# A nanobody against a DUF1844 protein from Nitrospirota

A glutamine stood out on one loop of the target, a DUF1844 domain-containing protein from Nitrospirota. The starting nanobody both packed against it and hydrogen-bonded to it, while covering a largely hydrophobic patch on the neighbouring helices. All structures and binding outcomes here were computed, and none was measured.

Target sequence: MAESDAAHQAPAFPVTFSSFVISLGSSSLMLMGEKLDPQQQAVPVNLPQAKEIIDLLSVLEEKTKGNLTSEEQTVLRDMLYALRMKYVSLSSGK

Starting nanobody: EVQLQASGGGLVQPGGSLRLSCAASGIKYIILAMSWYRQAPGKQREVVATISFGGKTKYQDSVEGRFTISRDMAKNTVYLQMNSLKPEDTAVYFCNARVILRDIRDYWGQGTQVTVSS

The predicted pose of the binder on its target:
């Protein structure tokens, strides 16, 4: 089936601004101890790296101001909100 | 309001096939993963298959090669194609979506019964 097509990957994952934001934000969540799916192995928490990703997404928010669709704005805003809330929770010793 | 509607269960003979579907509504834009779980009588609910946001799939060892999870991103719908069914696959099957909605949350669909009997 799909594996016999090694020279061609089915594009099940669209490359868009939104998918990039979700992918990058997901990496930060994993570094903050979140499991993105139930079969994922937990990784050690690394707050400094997670913060770097949050900062990068914050830079992207600033640099893309006025140039995003409403869908793109919503994705970026919701992701940053979730990341910042998780980061604050962990940094406060919660 | 986020809702998951699972369907496609039924009674089949060993070696048969079923296709489950689970349509998500009320989820705006961020679905981190969708999964199928199952729970047989007297057992704990266990994950069977997962598809991540990026499209990567993972399977419980006992179903790998027989079950295939897939999705239609436009419809926010996930499917579980179950082939070569065995009596041990008998269970109530549940779909789950892990999403971001203010925080990370899990939403569960109603179960759909799959019965494999000779």

Numbering ran sequentially along each chain, without an antibody scheme. Each candidate was made by editing the best binder so far, called the reference, and was compared with it.

## The helical patch and its edges

The predicted grip of the candidate carrying isoleucine 30 to phenylalanine and isoleucine 100 to phenylalanine loosened. In CDR1, Phe30 kept the packing against target Ile22, Val75 and Met79 and added Asp78. In CDR3, Phe100 kept target Met79 and Ala82 and added Leu29. The rings reached more surface, but one or both may have fitted it less well.

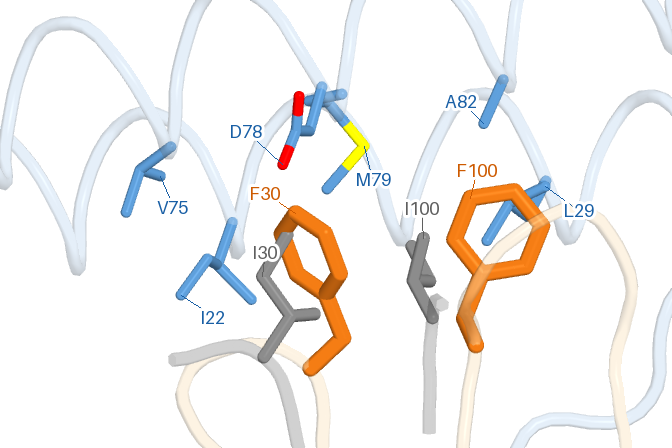
Isoleucines 30 and 100 to phenylalanine near target Ile22, Val75, Met79 and Ala82, with old side chains gray, new ones orange and target residues blue. The close-ups each come from a single predicted structure, whose polar contacts are dashed; the description keeps to bonds found in a majority of the models.

Under tyrosine 59 to leucine and arginine 102 to lysine, modelled binding was essentially unaffected, so the reference stood. Binder position 59 only grazed target Gln39 either way, and Lys102, another long cationic side chain, lay against target Tyr81 as arginine had. A backbone hydrogen bond to target Gln39 passed from binder Thr50 to Lys58.

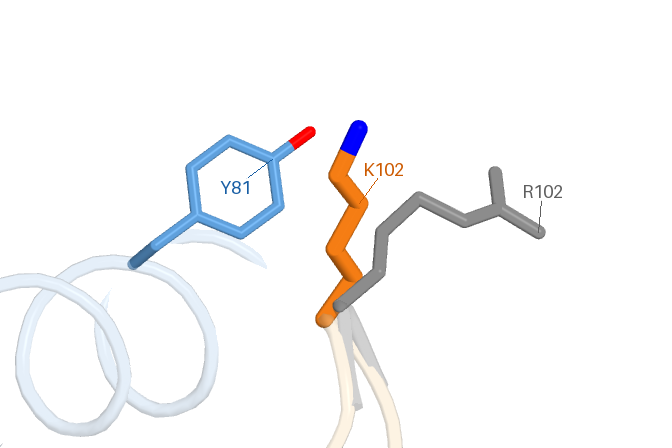
Arginine 102 to lysine beside target Tyr81.

Leucine 32 to histidine was expected to weaken binding greatly. Leu32, in CDR1, had lightly touched target Ser26, Leu29 and Leu36, whereas the histidine candidate could not be placed reliably. A polar ring was probably a poor partner for those two leucines.

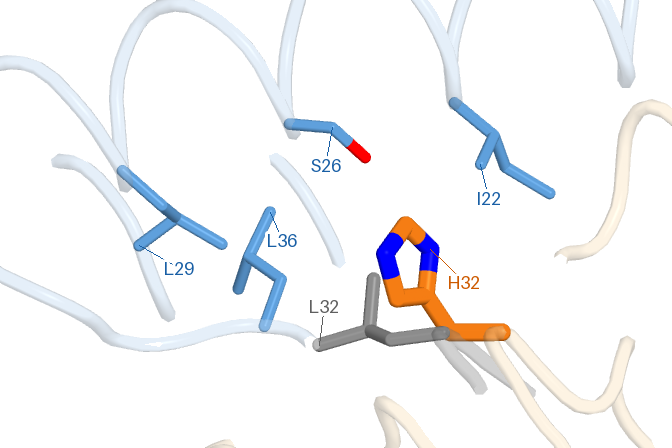
Leucine 32 to histidine among target Ile22, Ser26, Leu29 and Leu36.

The computed outcome for leucine 32 to valine, relative to the reference, was a loss. Val32 still brushed target Ser26 and Leu36 but no longer reached Leu29, and binder Ile100 came away from target Ala82. Since valine is also hydrophobic, the position appeared to need reach as well.

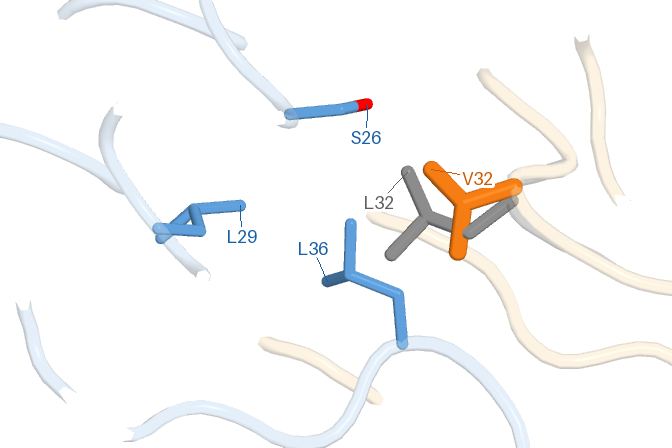
Leucine 32 to valine with target Ser26, Leu29 and Leu36.

## The target loop and the rim of the site

Introducing tyrosine 29 to phenylalanine and tyrosine 59 to phenylalanine kept predicted affinity about level, and neither edit was retained. Binder position 29 had no stable contact before or after, and position 59 still skimmed target Gln39. Neither hydroxyl seemed to contribute much.

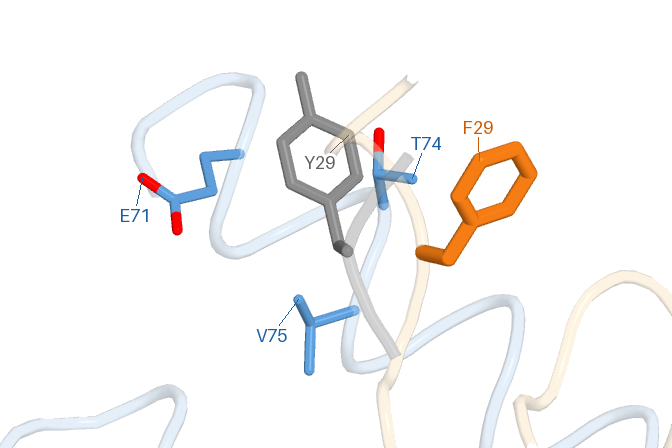
Tyrosine 29 to phenylalanine near target Glu71, Thr74 and Val75.

The entry for lysine 58 to arginine read as no real change in predicted binding, and lysine stayed. Lys58, in CDR2, had rested on target Gln39. Arg58 did too, while also reaching target Gln40 and forming a salt bridge with Asp37. Binder Tyr37, however, lost its packing against target Pro38, which may have offset any benefit.

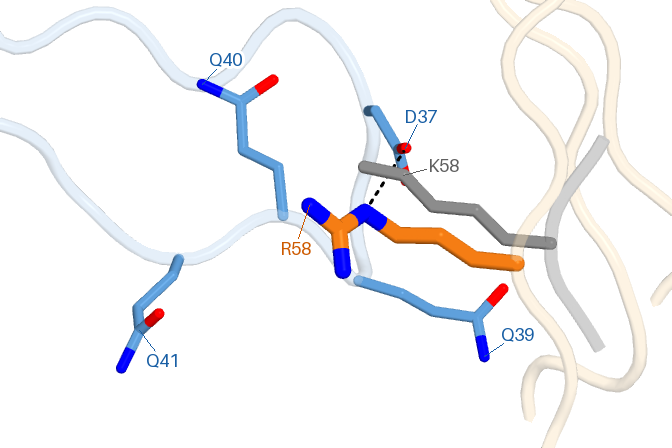
Lysine 58 to arginine beside target Asp37, Gln39, Gln40 and Gln41.

With leucine 32 to isoleucine and arginine 98 to serine, the modelled grip loosened sharply, and no dependable pose emerged. Binder Arg98 had hydrogen-bonded to the backbone of target Lys35 and leaned on Leu36, a span probably too long for serine. The change in branching at binder position 32 could also have contributed.

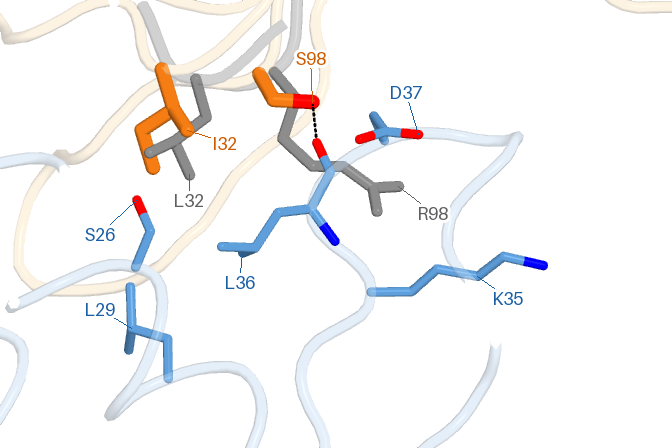
Leucine 32 to isoleucine and arginine 98 to serine near target Leu29, Lys35 and Leu36.

Under tyrosine 29 to leucine and tyrosine 59 to asparagine, predicted binding was about the same, and both tyrosines stayed. Binder Leu29 found no lasting partner, and Asn59 remained at the fringe of target Gln39. In this reference, neither position appeared to need an aromatic ring.

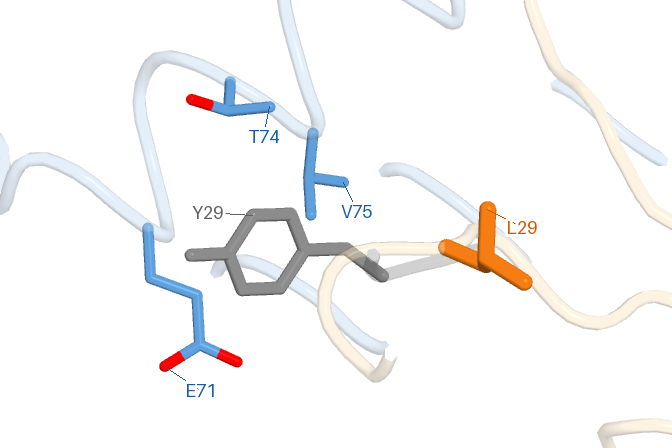
Tyrosine 29 to leucine near target Glu71, Thr74 and Val75.

## CDR2 and its neighbours

Glycine 54 to aspartate was expected to improve binding, and this candidate became the reference. Like glycine, Asp54 made only glancing contact with target Phe13, but the adjacent binder Phe53 shifted from target Ser19 to Ser26. Replacing a flexible glycine may have settled CDR2 differently; the aspartate's own contacts did not explain the gain.

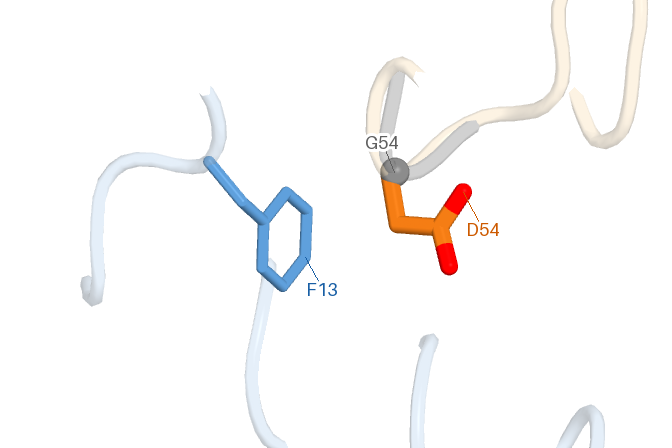
Glycine 54 to aspartate beside target Phe13.

The computed outcome for lysine 58 to asparagine with isoleucine 104 to valine was a gain, and both edits were carried forward. In the reference, Lys58 now formed a salt bridge with target Asp37. Asn58 replaced it with a hydrogen bond and packing, stayed against target Gln39 and added a backbone hydrogen bond there. Val104, in CDR3, kept isoleucine's contacts with target Leu29 and Glu34.

Around them, binder Thr50 switched its hydrogen bonding from target Gln39 to Asp37, binder Gln60 gained a backbone hydrogen bond to target Gln39, and binder Leu32 took over from Arg98 against target Leu36. A short amide may have let the loop sit more snugly, although neither edit was tested alone.

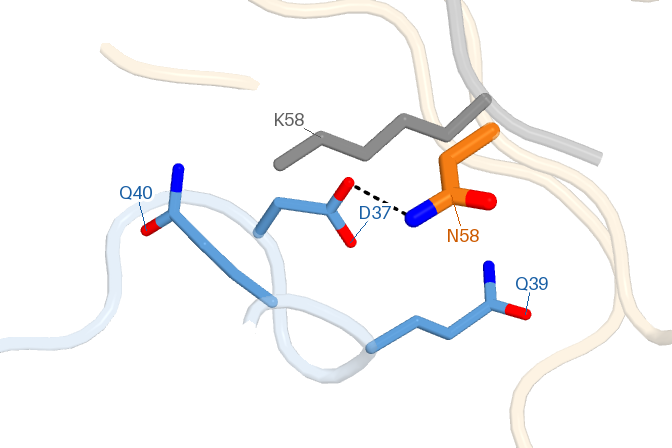
Lysine 58 to asparagine with target Asp37, Gln39 and Gln40.

Introducing isoleucine 30 to phenylalanine and aspartate 54 to glycine lowered predicted affinity substantially. Phe30 held only target Val75, giving up Ile22 and Met79. Asp54 had by now settled against target Phe13, which glycine scarcely reached, and binder Phe53 slid from target Ser23 and Ser26 back to Ser19. Both edits plausibly shared in the loss.

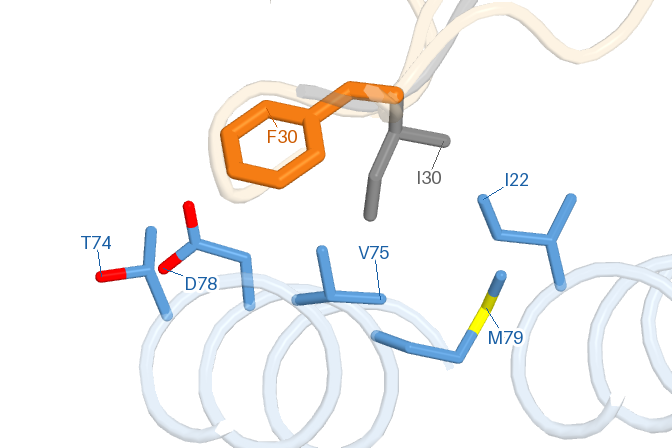
Isoleucine 30 to phenylalanine near target Ile22, Val75, Asp78 and Met79.

The entry for aspartate 54 to leucine with valine 104 to asparagine was a large predicted regression, with no trustworthy placement of the binder. Asp54 had lain against target Phe13, and Val104 against target Leu29 and Glu34. Leucine might have disturbed CDR2, or a polar amide might have sat badly beside the target leucine; the effects could not be separated.

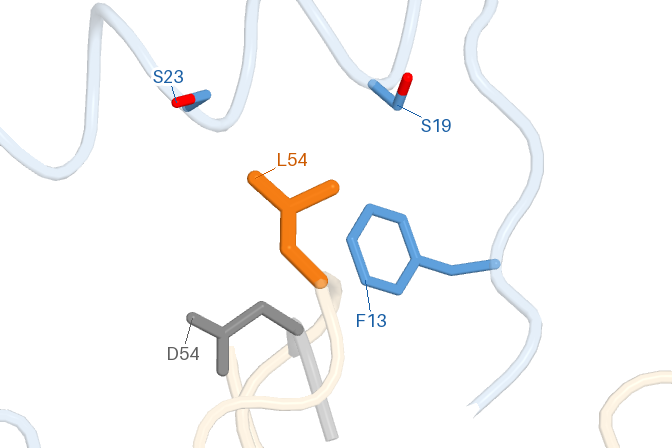
Aspartate 54 to leucine near target Phe13, Ser19 and Ser23.

## Across the helices and the adjoining loop

The modelled grip of the candidate with leucine 32 to phenylalanine and isoleucine 100 to leucine tightened, making it the reference. Where Leu32 had packed only against target Leu36, Phe32 spanned target Leu29, Leu36 and Met79, linking loop and helices. Leu100 kept target Met79 and Ala82 and added Asp78. A large nonpolar ring at position 32 made sense beside the histidine and valine results, but its share of the gain was not isolated.

Binder Thr50 also returned its hydrogen bonding to target Gln39, while binder Ser52 took up target Asp37. Packing lapsed between binder Val47 and target Pro38, and between binder Phe53 and target Ser26.

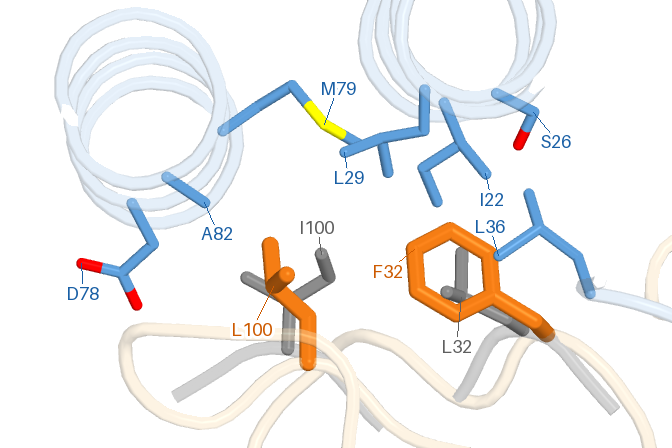
Leucine 32 to phenylalanine and isoleucine 100 to leucine among target Leu29, Leu36, Asp78, Met79 and Ala82.

Under asparagine 58 to glutamine and arginine 98 to leucine, predicted binding was worse. The longer Gln58 lost the hydrogen bond to target Asp37 and took over binder Thr50's backbone bond to target Gln39. Leu98 kept target Leu36 but lost Pro38 and, lacking a side-chain donor, the bond to the Lys35 backbone. New packing of binder Phe32 against target Ile22 apparently did not compensate.

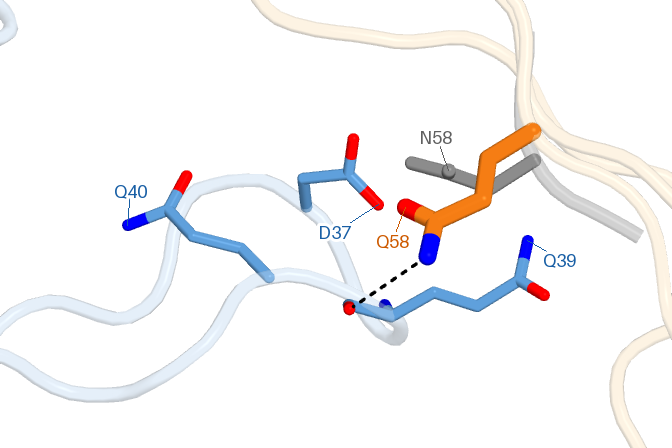
Asparagine 58 to glutamine beside target Asp37, Gln39 and Gln40.

Tyrosine 29 to isoleucine with phenylalanine 53 to leucine was expected to weaken binding severely, and the pose became uncertain. Phe53 had covered target Phe13, Ile22 and Ser23, a surface that leucine may have been too small to fill. Binder Tyr29, though tolerant earlier, now rested on target Glu71, Thr74 and Val75, so losing either ring could have mattered.

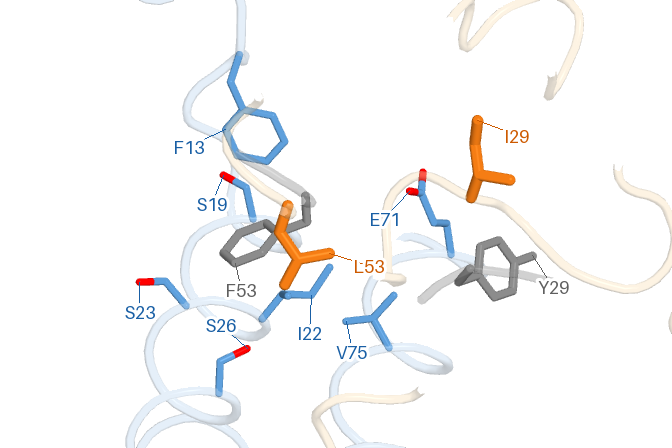
Phenylalanine 53 to leucine and tyrosine 29 to isoleucine, laid onto the reference pose near target Phe13, Ile22, Ser23, Glu71 and Val75.

The computed outcome for isoleucine 30 to phenylalanine alone was a large loss against the reference. Ile30 had contacted target Ile22 and Val75, whereas Phe30 kept only Ile22. Binder Leu100 left target Ala82, and binder Arg102 came close to the likewise positive target Arg77. The ring seemed to displace the binder along the helices, a poor fit consistent with both earlier candidates that contained it.

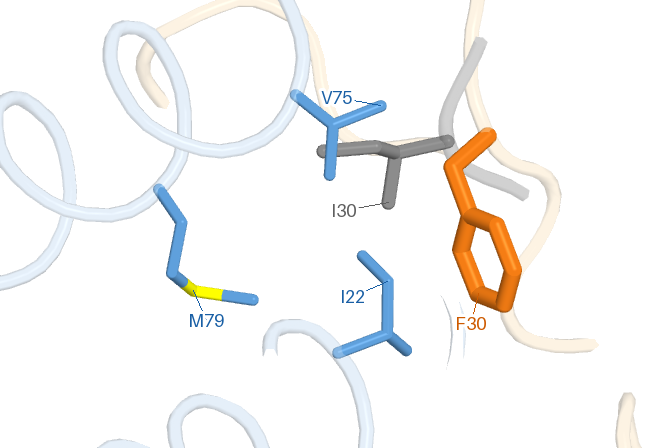
Isoleucine 30 to phenylalanine with target Ile22, Val75 and Met79.

## The whole interface

The best design combined leucine 32 to phenylalanine, glycine 54 to aspartate, lysine 58 to asparagine, isoleucine 100 to leucine and isoleucine 104 to valine. It was predicted to bind far better than the start, with a confidently modelled interface.

Final nanobody: EVQLQASGGGLVQPGGSLRLSCAASGIKYIIFAMSWYRQAPGKQREVVATISFDGKTNYQDSVEGRFTISRDMAKNTVYLQMNSLKPEDTAVYFCNARVLLRDVRDYWGQGTQVTVSS

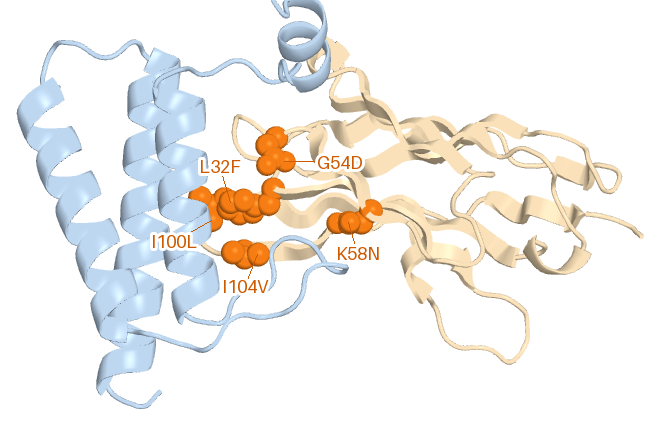
The final complex, with the target pale blue, the binder pale orange and side chains that differ from the start as orange spheres.

Against the target's helices, the predictions favored hydrophobic side chains sized to each position. Binder Ile30 suited target Ile22 and Val75, and binder Leu100 lay over target Met79 and Ala82. Aromatic rings fitted at binder position 32, between target Leu29, Leu36 and Met79, and at position 53, beside target Phe13 and Ile22. Aspartate was preferred to glycine at position 54, the only gain traced to a single edit.

Along the target loop from Lys35 to Gln39, they favored hydrogen-bonding partners on the binder: hydroxyls at Thr50 and Ser52, a short amide at Asn58 and a long donor at Arg98. Position 59 accepted every replacement tried.

The predictions argued against phenylalanine at binder position 30 and against histidine or valine at 32. Less certainly, because those edits came in pairs, they also disfavored removing Arg98, lengthening Asn58, replacing the rings at 29 and 53 together, and combining leucine at 54 with asparagine at 104.